# Editing a minibinder against ribosomal protein uL24

The target was large ribosomal subunit protein uL24 from Pseudomonadota.

Target sequence: MNKIRKGDKVFINSGKDKGKDGIVSSILANGKVLVEGINMVKKHVSPNPNLGIQGGIVSQERPLDISNVAIFNSKTNKADKVVFKTLKDGKKIRVFKSNDEAIDV

Starting minibinder: DELIEEFYNARKYYTKQIRESMKFLVAYIYLLKNTPKDNKKKRRSYRKYIRFLKREIRELRREYREAVKEFIKKLQ

The two are predicted to dock like this:
Amino acid sequence: MNKIRKGDKVFINSGKDKGKDGIVSSILANGKVLVEGINMVKKHVSPNPNLGIQGGIVSQERPLDISNVAIFNSKTNKADKVVFKTLKDGKKIRVFKSNDEAIDV
Amino acid sequence: DELIEEFYNARKYYTKQIRESMKFLVAYIYLLKNTPKDNKKKRRSYRKYIRFLKREIRELRREYREAVKEFIKKLQ
């Protein structure tokens, strides 16, 4: 059961984007995640009309290691941790460690 | 279900990025071939980008192989 899921608001713990937050757009099988607007790299592309390449600077998202992000708790306005709680019917839910609030409504 | 989706997300991302990087690599190789040899500044810049793109493609292929390995491992 994954601690971080698509659609979560996450805080960036390390790297050039440390201190930023963003929405998880995709979870990848290799333990990496894509976060909107985070870990952007610039590629300088020269024009080539024969290949349909306009040129310029292109910004591209690169995956982050999932260990470099933390769930964002909007009630405390801080990064938090995910814990799992088992409900009466045996279902497990994600909750914020700091205030035991359910992450998924 | 999550296992399959996570693999498809990785496949979609890596194959797209490899394809785009290959297009840029071909473009820079073409530019280098068509730049006069006495224009050393432009040729040096194109060789720099060619080297960068080759490294990028190698790294993307490596990361995709790790995604395949994780997928196969979890099927077992």

All structures and binding effects here are model predictions, and experiments might show otherwise.

## Design 1

The binder's edits were E to V at position 6, E to K at position 56 and E to Q at position 63. In helix 1, E6 had hydrogen-bonded to target N2 and packed against I27 and A29. In helix 2, E56 had grazed target K43 and R62, while E63 lay against K32.

Predicted affinity decreased sharply, and no reliable pose emerged. Removing three negative charges near basic target residues may have been costly.

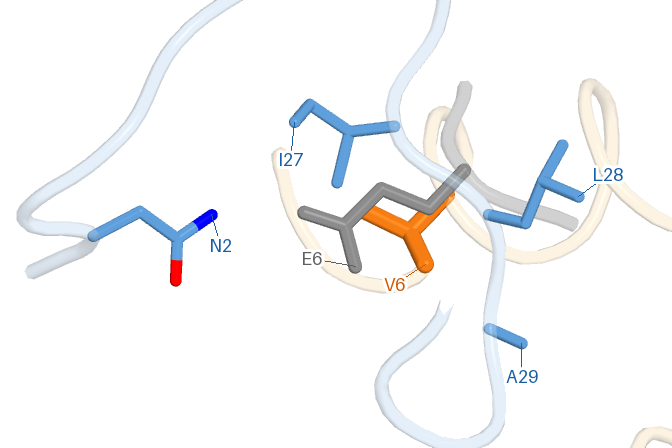
E to V at position 6 beside target N2, I27, L28 and A29, with the old side chain gray, the new orange and the target blue. Only one of the repeated predictions is pictured each time, with dashes for its possible hydrogen bonds; the description keeps to bonds found in a majority of the models.

## Design 2

The edit was A to F at position 67, where helix 2 had rested against target A29 and N30.

It was computed to be unfavorable, leaving the binder's placement uncertain. An aromatic ring was probably too bulky for this close approach.

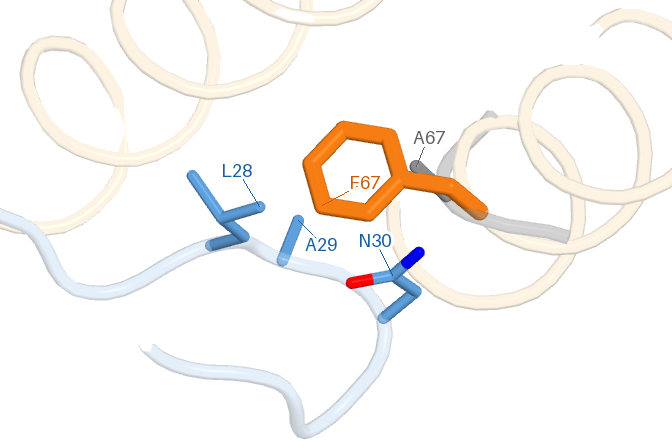
A to F at position 67, laid onto the earlier pose, near target L28, A29 and N30.

## Design 3

The edit was E to K at position 70, a helix 2 site that had only brushed target A29.

Predicted affinity was essentially unchanged, so the starting design stayed. K70 hydrogen-bonded to the backbone of target N30, but binder Y28 lost a bond to target S46, perhaps offsetting the gain.

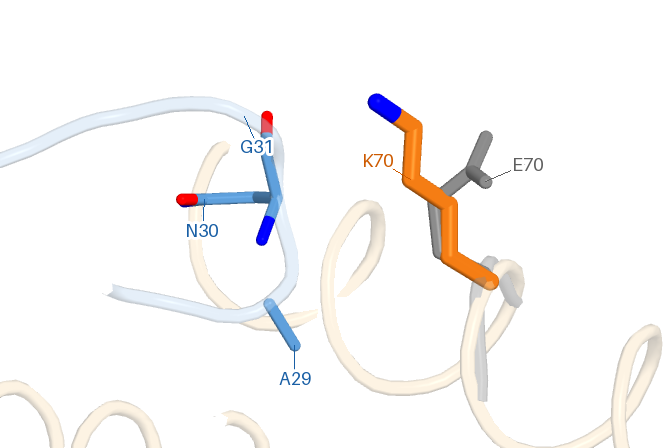
E to K at position 70 near target A29, N30 and G31.

## Design 4

The edit was E to S at position 6, replacing the glutamate bonded to target N2.

It was computed to be neutral and was not kept. Serine lost that bond but retained the packing and the backbone bond to target A29. Binder E2 engaged target N2 and R5, possibly compensating.

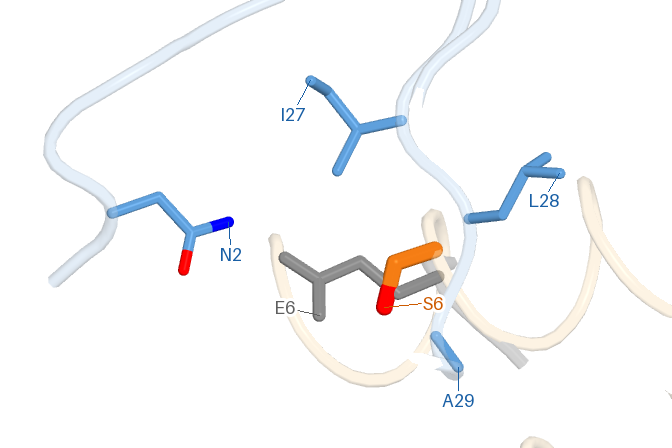
E to S at position 6 among target N2, I27, L28 and A29.

## Design 5

The edits were F to L at position 24 and E to A at position 63. F24, in helix 1, had packed against target V45, and E63 against K32.

This design was expected to bind about as well as the start, which remained. L24 spread across target K43, H44 and V45, while A63 made no lasting contact. Neither original side chain appeared indispensable.

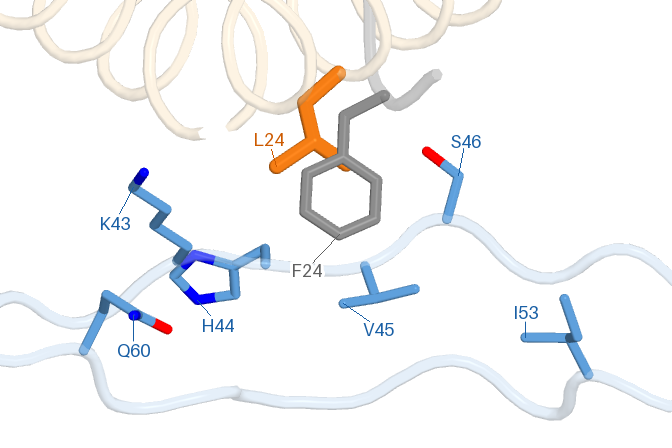
F to L at position 24 with target K43 to S46, I53 and Q60.

## Design 6

This design combined N to Y at position 9, L to R at position 31 and E to L at position 63. In helix 1, N9 had hydrogen-bonded to target S26 and the I27 backbone, while L31 had no stable partner. E63 had contacted target N30 and K32.

The combination was computed to be strongly unfavorable, with no dependable pose. Tyrosine may have fitted poorly where a small amide met the target strand.

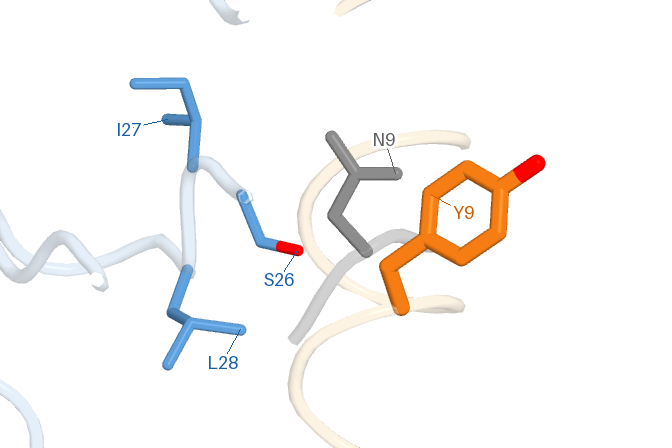
N to Y at position 9 beside target S26, I27 and L28.

## Design 7

The edits were Y to H at position 13, E to R at position 56 and E to N at position 59. Y13, in helix 1, had packed against target L34 and P63 and bonded to the E61 backbone. Both helix 2 glutamates had skimmed target R62.

Predicted affinity decreased, and the pose became uncertain. Poorer hydrophobic coverage or repulsion from target R62 could have been responsible.

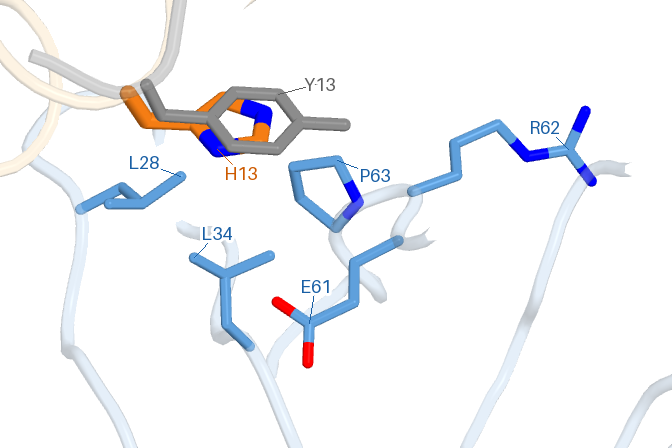
Y to H at position 13 near target L28, L34, E61, R62 and P63.

## Design 8

The edits were E to Q at position 6, E to R at position 59 and E to I at position 63. These glutamates had faced target N2, R62 and K32, respectively.

This design was expected to be a much weaker binder and could not be placed reliably. As in design 1, three acids had given way to neutral or basic residues, suggesting that their collective charge mattered.

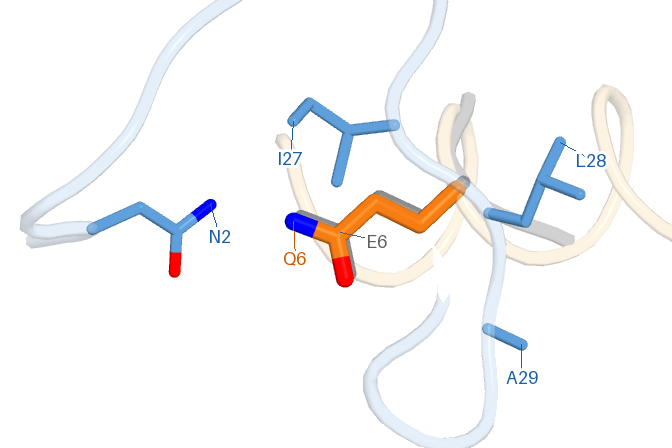
E to Q at position 6 alongside target N2, I27, L28 and A29.

## Design 9

The edits were E to D at position 6 and L to Y at position 53. E6 had contacted target N2, I27 and A29, whereas L53, in helix 2, had no regular partner.

Predicted affinity increased greatly, making this the best design so far. D6 preserved the glutamate's contacts and charge, Y53 hydrogen-bonded to the backbone of target H44, and binder E2 engaged target M1 and N2. Tyrosine's longer reach and hydroxyl plausibly helped, although neither edit was tested alone.

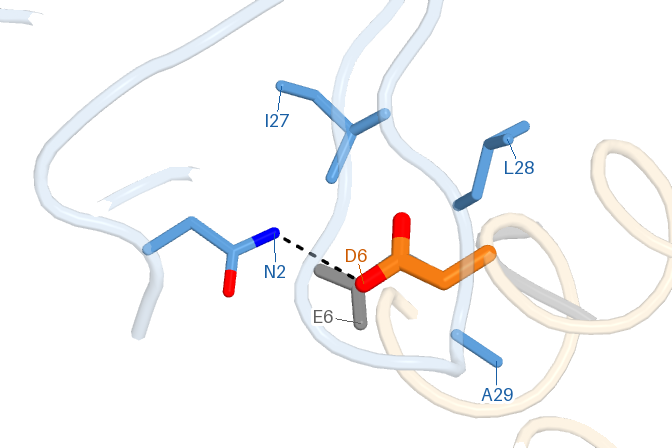
E to D at position 6 next to target N2, I27, L28 and A29.

## Design 10

This design carried E to K at position 20, Y to F at position 28 and E to R at position 70. In helix 1, E20 had formed a salt bridge with target K43, and Y28 had bonded to the H44 and S46 backbone. E70 had grazed target A29.

Predicted affinity held level, and design 9 stayed. The salt bridge and tyrosine bonds disappeared, but F28 still packed and R70 bonded to the backbone of target N30, perhaps balancing the losses.

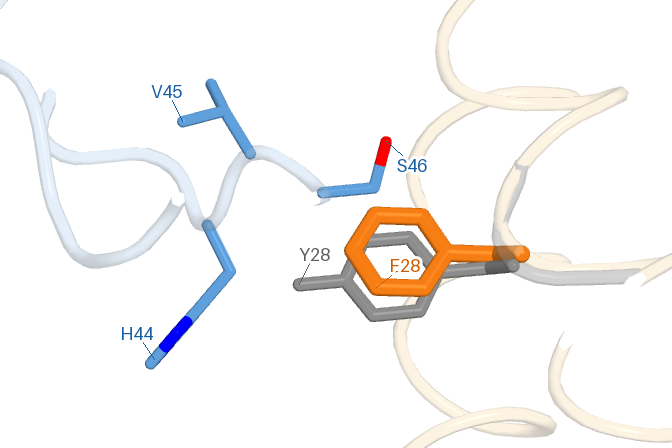
Y to F at position 28 against target H44, V45 and S46.

## Design 11

The edit was A to G at position 27 in helix 1, where alanine had lightly touched target N48, L51 and I53.

It was computed to be favorable and was carried forward. Glycine itself only brushed target S46, but binder F24 and Y28 gained hydrogen bonds to target S46 and V45. Although glycine usually destabilizes helices, removing the methyl group may have let this one settle closer.

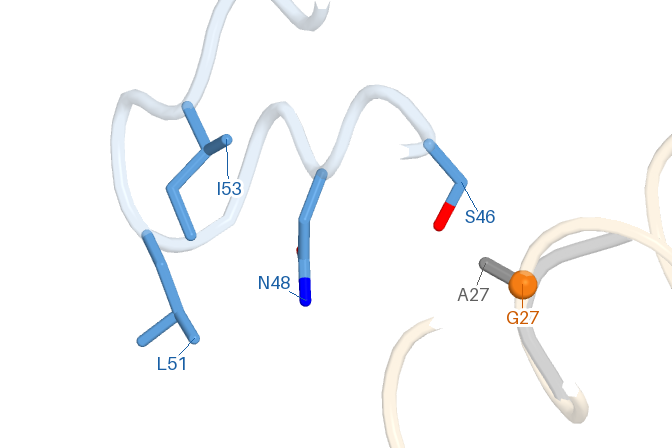
A to G at position 27 near target S46, N48, L51 and I53.

## Design 12

The helix 1 edits were Y to F at position 14, Y to F at position 28 and L to E at position 31. Y14 had hydrogen-bonded to target N30, Y28 had bonded to the backbone from H44 to S46, and L31 had packed against P47.

This design was expected to be a weaker binder than design 11. Both phenylalanines packed without hydrogen bonding, and E31 scarcely reached target P47. Since F28 had been tolerated in design 10, the losses may have been cumulative.

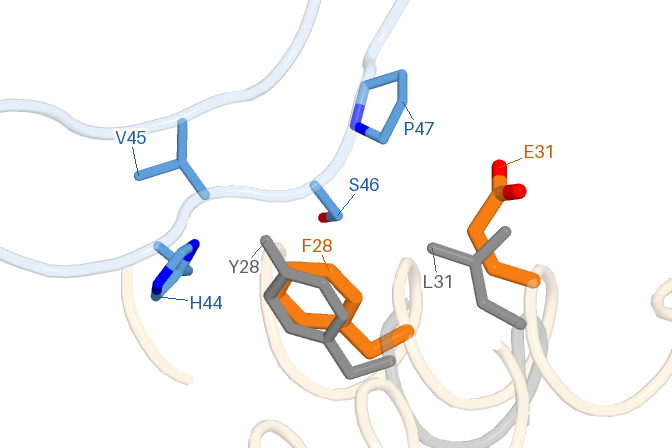
Y to F at position 28 and L to E at position 31 along target H44 to P47.

## Design 13

The edits were F to N at position 24, L to F at position 60 and E to R at position 70. F24 had packed against target V45 and bonded through its backbone to S46. In helix 2, L60 and E70 had just brushed target R62 and A29, respectively.

Predicted affinity increased, and this became the best design so far. N24 bonded to the backbone of target S46, F60 packed against R62, and R70 bonded to the N30 backbone. Aromatic rings pair well with arginine, but no edit could be credited individually.

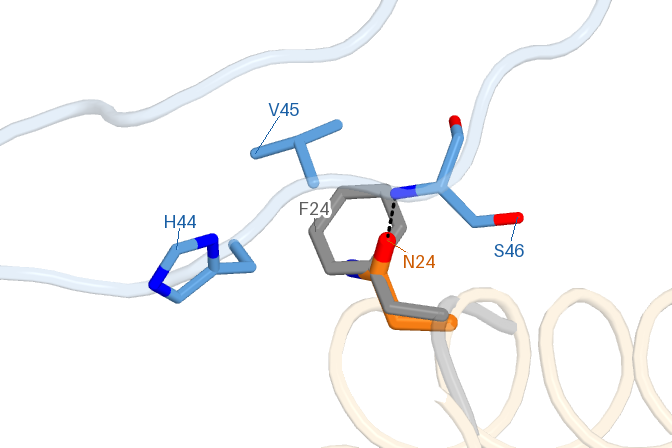
F to N at position 24 beside target H44, V45 and S46.

## Design 14

The edits were T to S at position 35, in the loop, and R to L at position 65, in helix 2. Neither residue had consistently touched the target.

The pair was computed to be neutral and was set aside. The replacements also stayed off the interface, probably explaining the lack of effect.

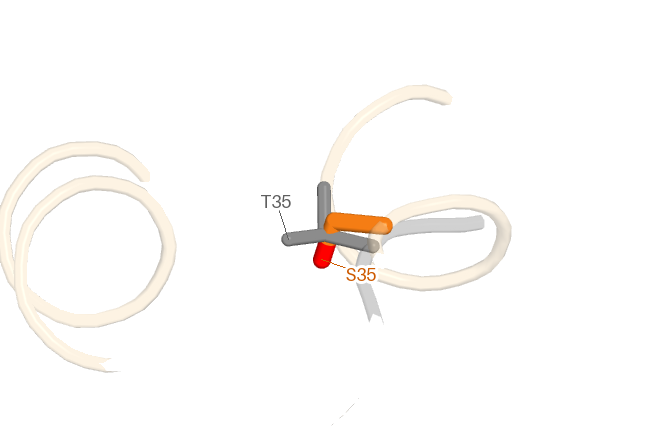
T to S at position 35, with no target residue close enough to draw.

## Design 15

This design combined Y to W at position 13, Y to L at position 28 and A to Y at position 67. Y13 had covered target L28, L34 and P63, Y28 had bonded to the H44 and V45 backbone, and A67 had abutted A29 and N30.

Predicted affinity decreased steeply, with no trustworthy pose. Crowding at position 67 would fit design 2, though either tyrosine replacement could have contributed.

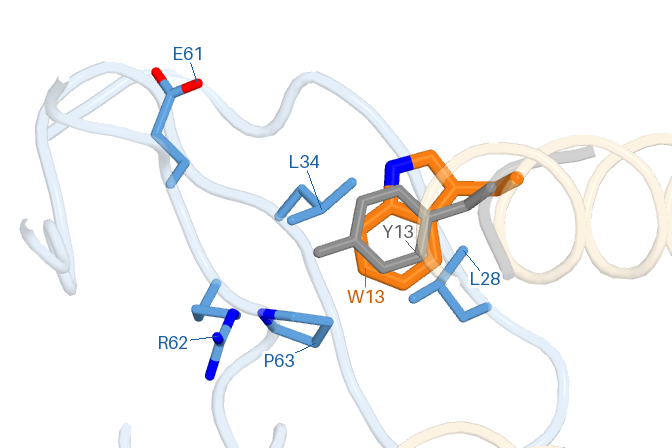
Y to W at position 13, laid onto the earlier pose, near target L28, L34, E61, R62 and P63.

## Design 16

The edits were Y to E at position 53, F to I at position 60 and A to V at position 67. These residues had packed against target H44, R62 and the A29–N30 loop, respectively.

Together they were computed to be highly unfavorable. E53 lost the bond to target H44, I60 lost R62, and V67 packed only against N30. The helix 2 aromatics had likely been supplying useful reach and surface.

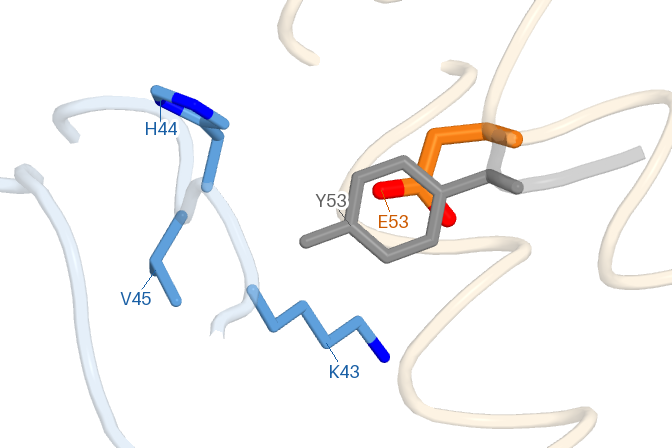
Y to E at position 53 near target K43, H44 and V45.

## Design 17

The edits were N to L at position 9, Y to A at position 13 and A to L at position 67. N9 had bonded to the backbone of target I27, Y13 had covered L28, L34 and P63, and A67 had met A29 and N30.

A far weaker binder was expected, and no convincing pose formed. Leucine's side chain cannot hydrogen-bond, alanine covers little surface, and position 67 may again have been crowded.

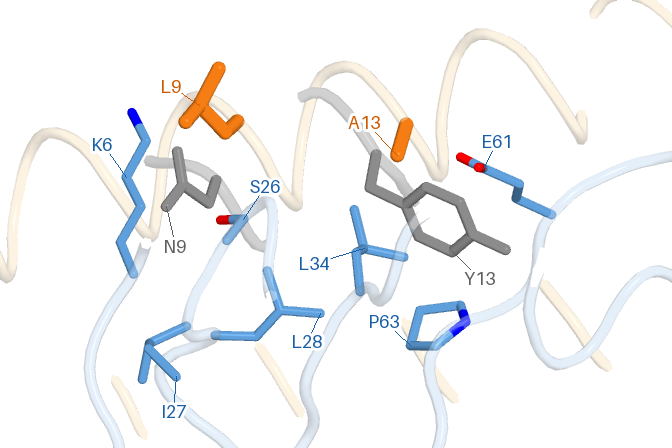
Y to A at position 13 and N to L at position 9 with target K6, S26, I27, L28, L34, E61 and P63.

## Design 18

The edits were A to V at position 10, E to R at position 56 and R to Q at position 70. A10, in helix 1, had packed against target L28, E56 had formed a salt bridge with R62, and R70 had bonded to the N30 backbone.

Predicted affinity decreased greatly, and the pose was unresolved. Repulsion from target R62 or crowding at L28 offered plausible explanations.

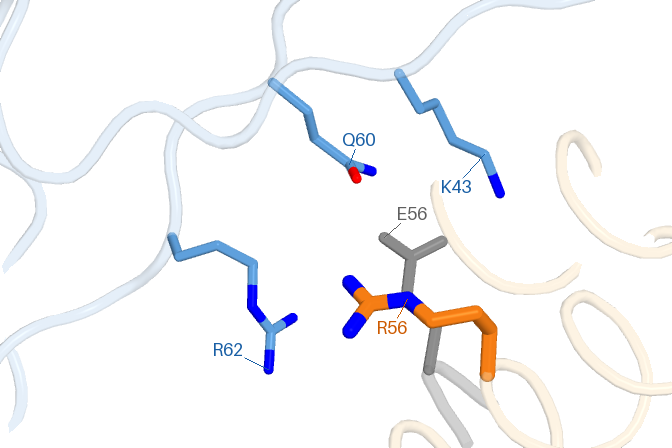
E to R at position 56 near target K43, Q60 and R62.

## What the target wants from a binder

Design 13 was the best overall, expected to be a much stronger binder than the start. It carried D6, N24, G27, Y53, F60 and R70.

Final sequence: DELIEDFYNARKYYTKQIRESMKNLVGYIYLLKNTPKDNKKKRRSYRKYIRFYKREIREFRREYREAVKRFIKKLQ

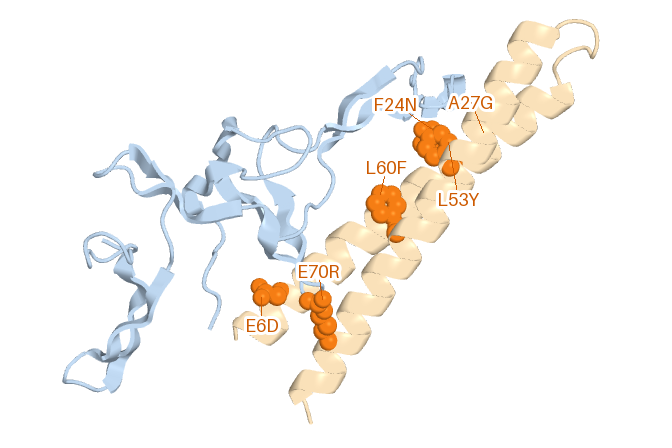
The final complex, with the target pale blue, the binder pale orange and the changed side chains as orange spheres.

Along target I27 to N30, the predictions favored hydrogen-bonding binder side chains at positions 6, 9, 14 and 70, and small alanines at 10 and 67. Binder Y13 covered the hydrophobic patch of target L28, L34 and P63.

Along target H44 to P47, they favored backbone-bonding side chains in binder N24, Y28 and Y53, with glycine at 27 and leucine at 31. Target R62 was suited by an acid at binder position 56 and an aromatic at 60.

The predictions argued against enlarging binder position 67, replacing Y13, making position 56 basic, or removing several interface acids together. Most of these preferences rested on combined edits, and only glycine at 27 and the penalty for phenylalanine at 67 were isolated.